The starting design is a nanobody modelled against a glutaredoxin family protein from Leuconostoc, which it meets with all three CDRs and part of its framework. Every structure and outcome here is computed, with no binding measured.

Target sequence: MRMTQKLAVIYHVTGCLKCRITARILMNCGVQVETVNIENHPETLQKLKQMGYRSFPVIKMNDGTIWHGLSLKHLLTFFTDRYQTNKSKEK

Starting nanobody: EVQLVESGGGLVQPGGSLTLSCAASGFTSSIDSYAWYRQAPGKKRELVAYIQDDGKTLYMKSVKGRFTISRDNAKNSVYLQMNSLRAEDTAVYYCAADTSGDNNAYWGQGTLVTVSS

The two are predicted to dock like this:
Amino acid sequence: MRMTQKLAVIYHVTGCLKCRITARILMNCGVQVETVNIENHPETLQKLKQMGYRSFPVIKMNDGTIWHGLSLKHLLTFFTDRYQTNKSKEK
Amino acid sequence: EVQLVESGGGLVQPGGSLTLSCAASGFTSSIDSYAWYRQAPGKKRELVAYIQDDGKTLYMKSVKGRFTISRDNAKNSVYLQMNSLRAEDTAVYYCAADTSGDNNAYWGQGTLVTVSS
């Protein structure tokens, strides 16, 4: 079977603005998004901490890519015609 | 407690401009980032613009070049300059903020922007 759909698992907490922004951008880019509120999954939280991820969101793609936080660098690879960044470091 | 108070909404003709302001008060932690969302009648709330503490921004493509988000850290305020307004920009606009070391986003009450002839 050929993989034709990108899938993201977003680990988050309640009220996380950066988590909501990340999820919306990925969904708008055609990524299938599954959200996991880690407040209901303490074992998952412990595993993320062991991997060195200590802030939210933590995003795990089905291609193995993982990052944390609202990372405009990572999101650039998925941007659609709905959202654009302003790159303050461009020369 | 942290409060976000929005102002600047109103009735404006197409092609006109408005500046939305959002003043944060009562906070005990640094504000990491702000966002403006909007919700038109019968539609889902959508992100319009976002700004981080390092000045990086994100815009909805339909507003890029027309809207500018900015922040004044000394005043604990975020702004949305809206130029070249169109009927489709009609919505209630909400300010949101996220604080350092806190997993809670804070939301304003909303301010209505109506773009009509």

Numbering runs sequentially along each chain. The target's Leu17 rests among the nanobody's Ala35, Tyr37, Ala96, Asp98 and Ala105, while target Lys18 forms a salt bridge with nanobody Asp32. The nanobody's Leu47, Tyr50 and Leu58 cover a hydrophobic patch made of target Ile21, Ile25, Leu70 and Tyr83. Alongside, nanobody Thr57, Tyr59 and Lys61 pair backbone to backbone with target Asn86, Gln84 and Arg82.

All mutations are in the nanobody. Each trial is built on and compared with the template, the best design so far.

## Trial 1: CDR1 and CDR2 together

What does Asp32Leu/Ala35Ile/Thr57Arg/Leu58Gly do?

Prediction: It is strongly deleterious, and the variant has no reliable pose. Leucine cannot replace the salt bridge from Asp32 to target Lys18, and glycine removes the side chain that covers target Ile25 and Tyr83. Either loss could matter, but the four mutations cannot be judged separately.

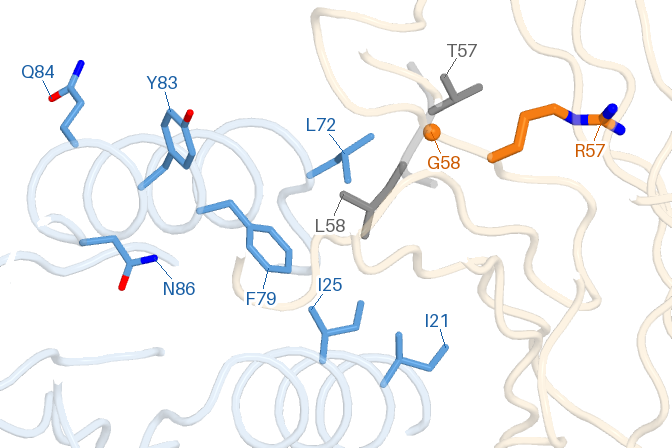
Leu58Gly and Thr57Arg near target Ile25, Tyr83 and Asn86, with old side chains in gray, new ones in orange and target residues in blue. In every panel, a dashed line is a polar contact in that particular model; the discussion ignores those that don't recur across predictions.

## Trial 2: Arginine at position 35

How does Ala35Arg/Tyr50His/Leu58Phe/Tyr59Asn fare?

Prediction: It comes out far behind, and its placement is uncertain. In the template, Ala35 touches target Leu17, and Tyr50 lies against target Ile21 and Leu70. A long, charged arginine and a smaller, more polar histidine plausibly suit these greasy neighbours poorly.

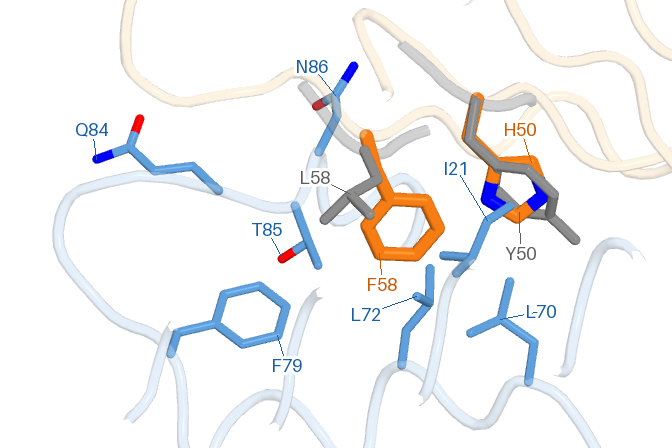
Leu58Phe and Tyr50His, overlaid on the template's pose, near target Ile21, Leu70 and Phe79.

## Trial 3: Larger side chains

What follows from Gln52Phe/Thr57His/Asp98Met/Ala105Trp?

Prediction: Binding is expected to be much weaker. Asp98 and Ala105 both sit against target Leu17, and the backbone of Ala105 bonds to target Gly15. Tryptophan may crowd that close approach, though there is no dependable structure to check.

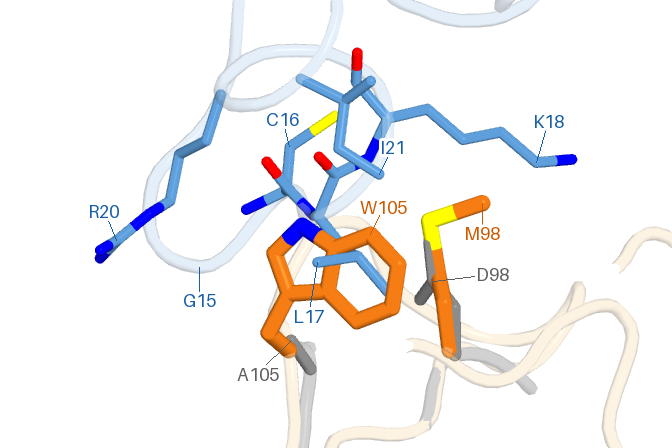
Ala105Trp and Asp98Met, laid onto the template's pose, beside target Gly15, Leu17 and Lys18.

## Trial 4: Rearranging the acids

Does Gln52Glu/Asp53Ser/Thr57Ala/Ala105Asp help or harm?

Prediction: The set is harmful. Alanine removes the hydroxyl of Thr57, a residue that hydrogen bonds to target Asn86, while new charges arrive near target Leu70 and Leu17. The resulting pose is too uncertain to show which change matters.

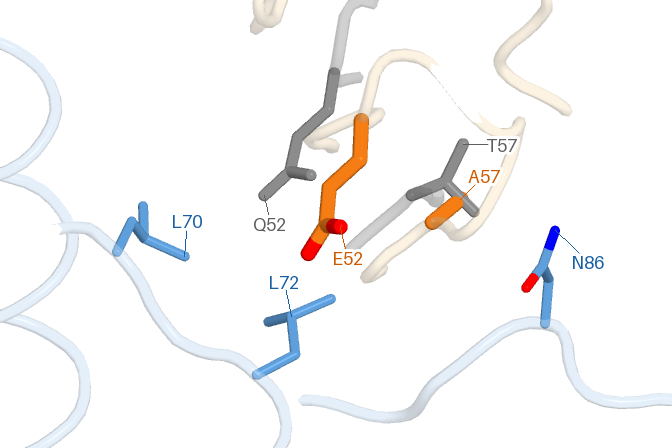
Thr57Ala and Gln52Glu with target Leu70, Leu72 and Asn86.

## Trial 5: Positions 50 and 52

What happens with Tyr50Asp/Gln52Leu?

Prediction: The pair is highly deleterious and leaves the pose unresolved. Gln52 only grazes target Leu70, whereas Tyr50 covers both that residue and target Ile21. Trading an aromatic ring for a carboxylate on a hydrophobic surface is the likelier cause, since charges are costly to pull out of water.

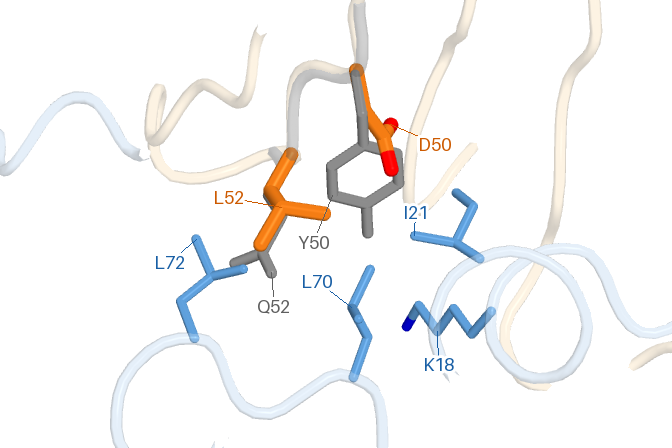
Tyr50Asp and Gln52Leu, superimposed on the template's pose, near target Ile21 and Leu70.

## Trial 6: Positions 59 and 96

Where does Tyr59His/Ala96Tyr land?

Prediction: It lands far behind the template, without a trustworthy pose. Tyr59 holds target Gln84 through its backbone, which histidine could also do. Suspicion therefore falls on position 96, where tyrosine may not fit the space that alanine fills beside target Leu17.

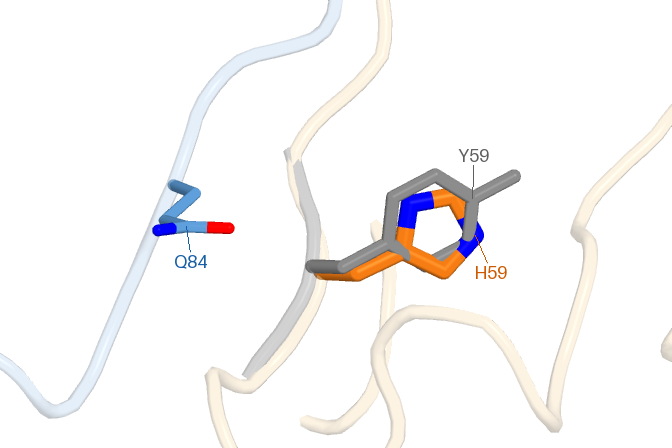
Tyr59His, overlaid on the template's pose, next to target Gln84.

## Trial 7: Tryptophan at position 58

What does Leu58Trp do alone?

Prediction: The variant is predicted to bind much more weakly and cannot be placed with confidence. Leucine fits against target Ile25 and Tyr83. Tryptophan is also hydrophobic, so the trouble is probably the size and shape of its rigid double ring.

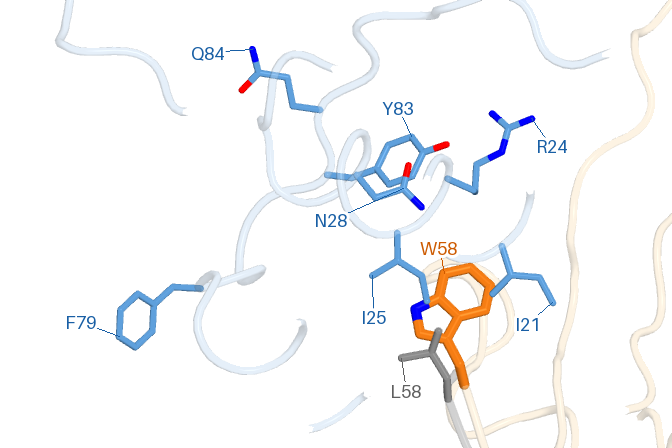
Leu58Trp among target Ile21, Ile25, Phe79 and Tyr83.

## Trial 8: Serine at position 53

How does Asp53Ser fare by itself?

Prediction: It is beneficial, and the variant becomes the template. Neither residue at position 53 keeps a consistent contact with the target, so the effect appears indirect. Elsewhere, nanobody Tyr37 gains contact with target Arg20, and nanobody Asn103 bonds to the backbones of target Leu17 and Phe56, while nanobody Leu47 loses its backbone bond to target Tyr83. The same mutation is part of the losing set in trial 4, which shows how a group can hide a useful change.

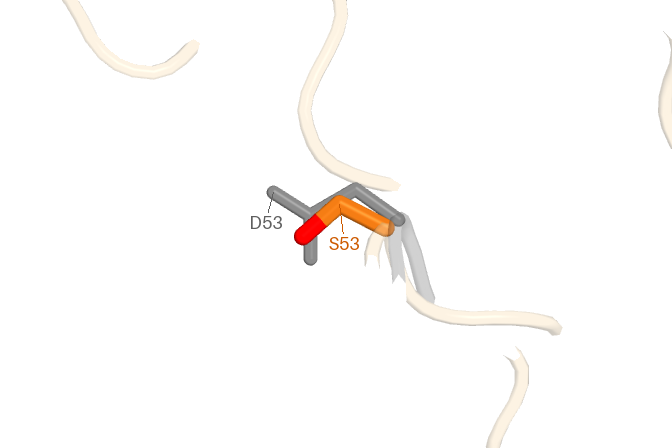
Asp53Ser, with no target residue near enough to draw.

## Trial 9: An amide at position 98

What is the effect of Asp98Gln?

Prediction: It is very harmful, and no clear pose emerges. In the current template, Asp98 touches target Leu17 and forms a salt bridge with target Lys18. Glutamine is longer and uncharged, suggesting that this spot needs a short acid. The result with methionine in trial 3 fits that reading.

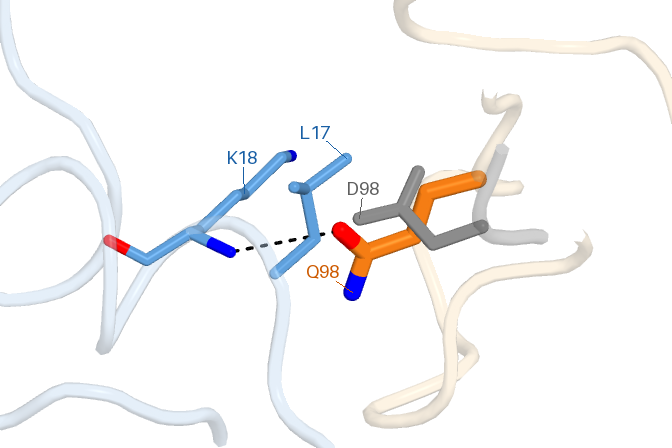
Asp98Gln beside target Leu17 and Lys18.

## Trial 10: Positions 57 and 104

Is Thr57Leu/Asn104Arg a gain or a loss?

Prediction: It comes out ahead, and both mutations join the template. Thr57 by now only brushes the target, whereas leucine rests against target Asn86 and bonds through its backbone to target Thr85. Arg104, like the asparagine before it, merely skims target Thr14 and Gly15.

The bond from nanobody Leu47 to target Tyr83 also returns, although nanobody Leu58 loses target Ile25 and nanobody Arg45 nears the like charge of target Arg20. The contacts point toward position 57, but neither mutation is tested alone.

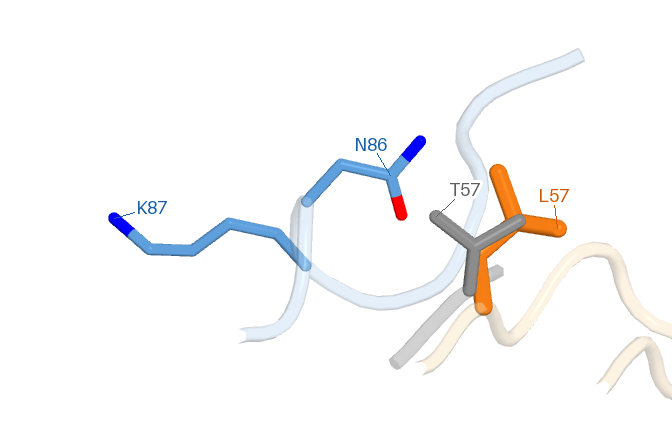
Thr57Leu with target Asn86 and Lys87.

## Trial 11: Charges and branching

What comes of Lys56Asp/Leu58Ile/Thr99Ser/Ala105Glu?

Prediction: This variant is predicted to bind more tightly, and all four mutations are carried forward. Asp56 keeps the lysine's contact with target Leu72 and adds a salt bridge to target Lys87. Ile58 nestles against target Leu72, Phe79 and Tyr83, where the outgoing leucine leans on target Thr85.

Glu105 preserves alanine's contacts with target Gly15 and Leu17, adding a hydrogen bond to the latter's backbone and a salt bridge to target Arg20. Position 99 stays out of steady contact. Nanobody Gln52 and Arg104 also gain bonds to the backbones of target Leu70 and Thr14, respectively. Matched charges and better packing probably share the credit.

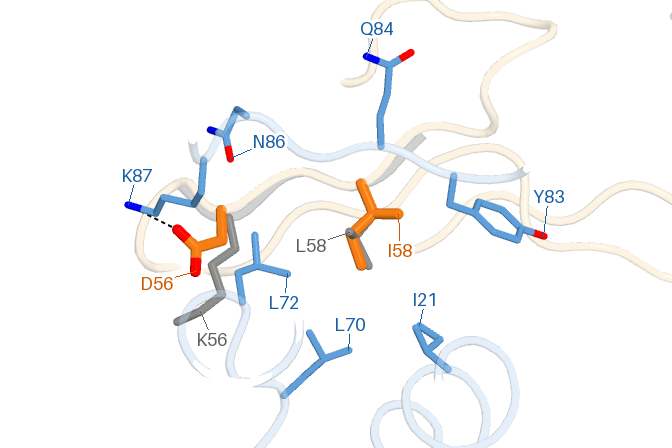
Leu58Ile and Lys56Asp near target Leu72, Tyr83 and Lys87.

## Trial 12: Arginine at position 56

How does Asp56Arg/Leu57His/Ala97Tyr/Asn103Leu compare?

Prediction: It is severely deleterious, with no settled pose. Arginine puts a positive charge where Asp56 pairs with target Lys87, and leucine cannot reproduce the side-chain bond from Asn103 to the backbone of target Phe56. Both are plausible contributors.

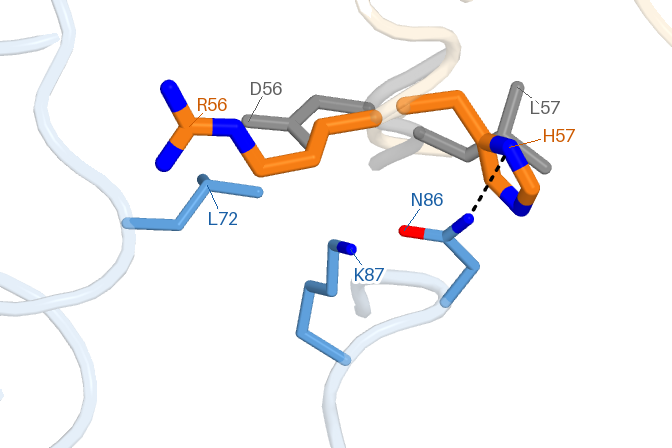
Leu57His and Asp56Arg beside target Leu72, Asn86 and Lys87.

## Trial 13: Shorter side chains

What does Gln52Ser/Asp56Ser/Leu57Ala/Glu105Asp change?

Prediction: Modelled binding is far weaker. Ser52 loses the bond to target Leu70, Ser56 loses the salt bridge to target Lys87, and Ala57 keeps its backbone bonds but gives up the packing against target Asn86. Asp105 still pairs with target Arg20, yet misses the backbone of target Leu17. Nanobody Arg104 also lets go of target Thr14 and Glu39. Several modest losses seem to add up.

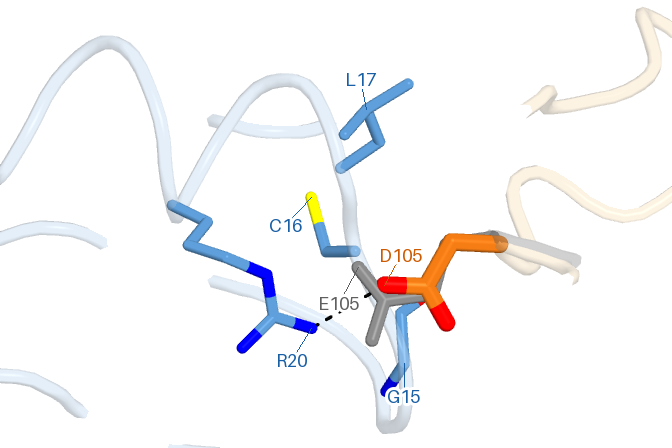
Glu105Asp with target Gly15, Cys16, Leu17 and Arg20.

## Trial 14: Positions 58 and 105

Does Ile58Phe/Glu105Ile move the design forward or back?

Prediction: It falls well behind, and its new contacts cannot be read reliably. Isoleucine at 105 has no carboxylate to offer target Arg20. Phenylalanine at 58 may be too bulky for the space by target Leu72, Phe79 and Tyr83, echoing the tryptophan result.

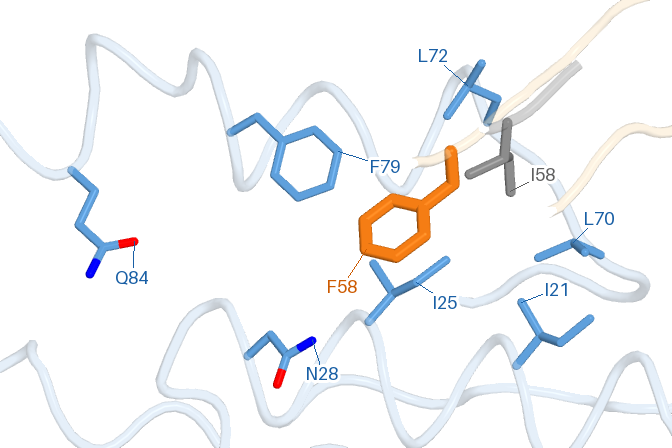
Ile58Phe among target Ile21, Ile25, Leu72 and Phe79.

## Trial 15: Methionine at position 52

What does Gln52Met do on its own?

Prediction: It is harmful. Glutamine hydrogen bonds to the backbone of target Leu70, while methionine instead lies against target Leu72. The two are similar in length, so a polar tip seems to suit this position better than an extra hydrophobic contact.

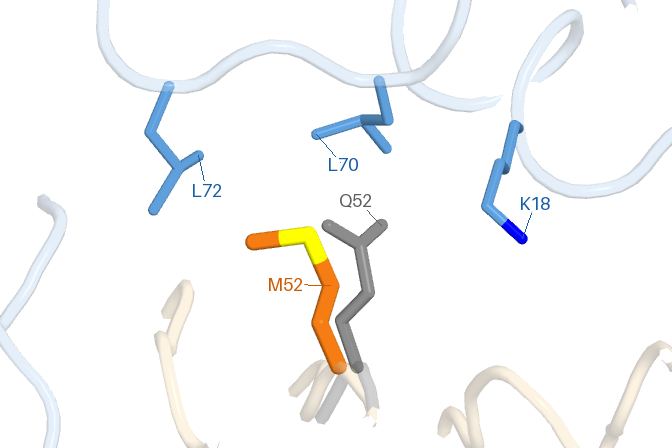
Gln52Met near target Lys18, Leu70 and Leu72.

## Trial 16: Changes across CDR3

What is the outcome of Ala96Phe/Ala97Met/Arg104Asp/Glu105Ile?

Prediction: Much weaker binding is expected, and the pose is uncertain. The template pairs Arg104 with target Glu39 and Glu105 with target Arg20, and neither salt bridge is possible after these mutations. Phenylalanine at 96 may also crowd target Leu17.

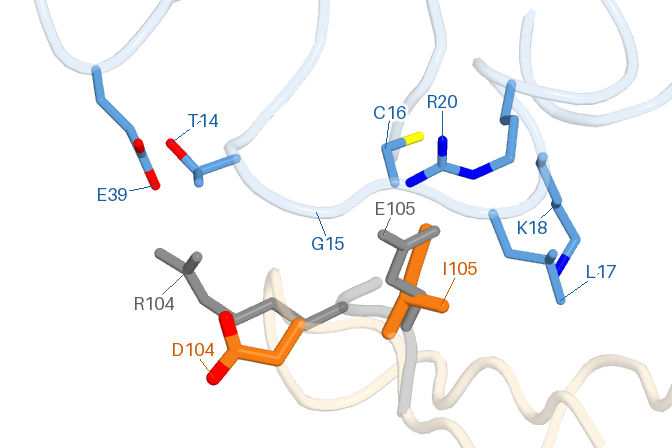
Glu105Ile and Arg104Asp, laid onto the template's pose, near target Thr14, Leu17, Arg20 and Glu39.

## Trial 17: Moving the aromatic rings

How does Gln52Trp/Leu57Tyr/Tyr59Val/Glu105Gln turn out?

Prediction: It is strongly deleterious. Tryptophan replaces the amide that bonds to target Leu70, and glutamine at 105 removes the charge facing target Arg20. With no convincing pose, these remain only candidate explanations.

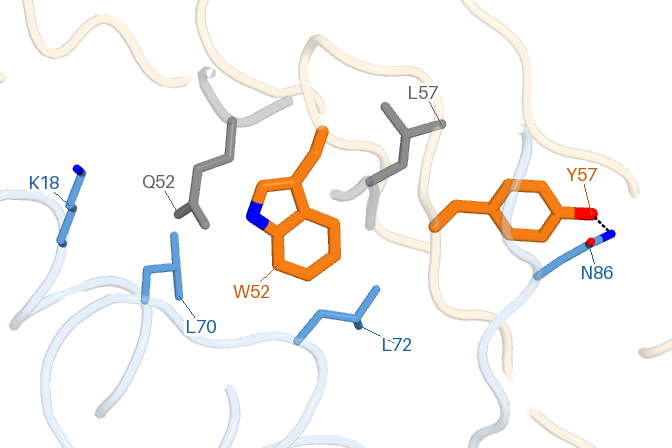
Leu57Tyr and Gln52Trp beside target Leu70, Leu72 and Asn86.

## Trial 18: The hydroxyl at position 59

What difference does Tyr59Phe make?

Prediction: It is about neutral, and the template keeps tyrosine. Phenylalanine retains the backbone pairing with target Gln84 and settles against that residue and target Thr85, so the hydroxyl looks dispensable. Nanobody Gln52 loses its bond to target Leu70 here too, a hint that this bond alone may not explain trial 15.

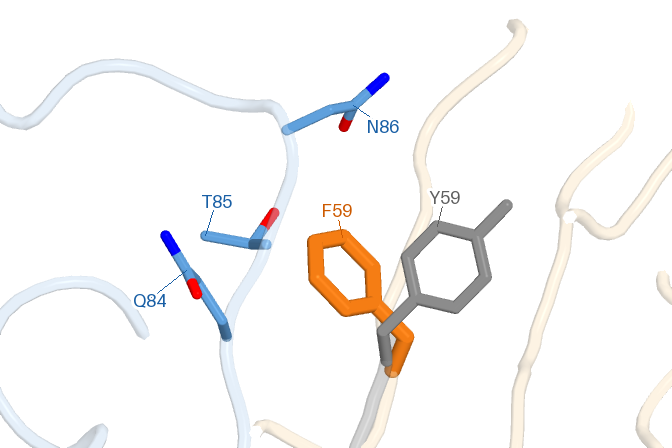
Tyr59Phe with target Gln84, Thr85 and Asn86.

## Trial 19: Position 50 and CDR3

What results from Tyr50Ile/Asp102Glu/Asn103Leu/Arg104Ser?

Prediction: The variant comes out far behind and has no dependable pose. It gives up the ring covering target Ile21 and Leu70, the amide bonding to target Phe56, and the charge paired with target Glu39. Any of these losses could contribute.

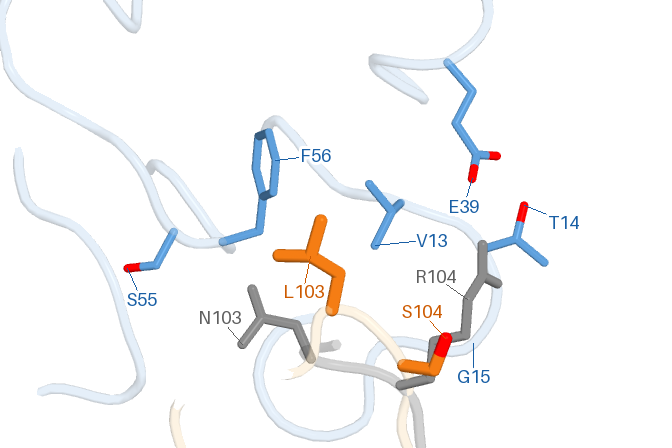
Asn103Leu and Arg104Ser near target Thr14, Glu39 and Phe56.

## The final design

The best design is the template from trial 11, carrying Asp53Ser/Lys56Asp/Thr57Leu/Leu58Ile/Thr99Ser/Asn104Arg/Ala105Glu. It comes out far ahead of the start in the prediction, with a confidently modelled interface.

Final nanobody: EVQLVESGGGLVQPGGSLTLSCAASGFTSSIDSYAWYRQAPGKKRELVAYIQSDGDLIYMKSVKGRFTISRDNAKNSVYLQMNSLRAEDTAVYYCAADSSGDNREYWGQGTLVTVSS

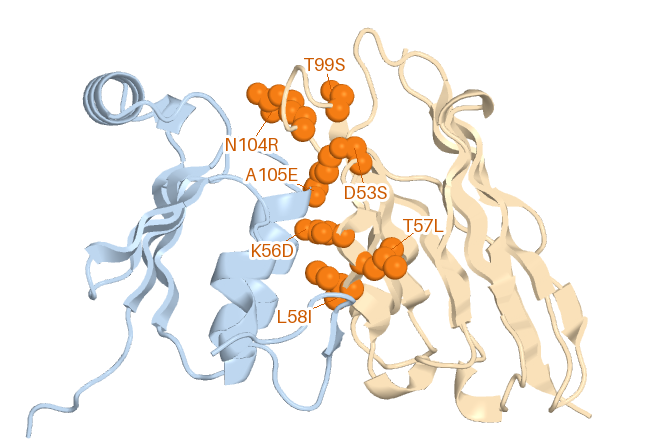
The whole final complex, with the target in pale blue, the nanobody in pale orange and side chains that differ from the start as orange spheres.

## What this target wants

The predictions favor a closely fitted hydrophobic centre. On the nanobody, that means small Ala35 and Ala96 beside target Leu17, Tyr50 over target Ile21 and Leu70, and a branched aliphatic residue at 58. Backbone pairing through nanobody positions 57, 59 and 61 holds the target's strand, with leucine at 57 and either tyrosine or phenylalanine at 59.

Around that centre, they favor complementary charges: nanobody Asp32 and Asp98 for target Lys18, Asp56 for target Lys87, Arg104 for target Glu39, and Glu105 for target Arg20. Nanobody Gln52 and Asn103 offer amides to the target's backbone, and serine is preferred to aspartate at 53, just off the interface.

The clearest things to avoid, each tested alone, are tryptophan at 58, glutamine at 98 and, less severely, methionine at 52. Combined mutations also argue, more tentatively, against adding bulky rings around target Leu17, replacing nanobody Tyr50, or removing the charges that meet opposite ones on the target.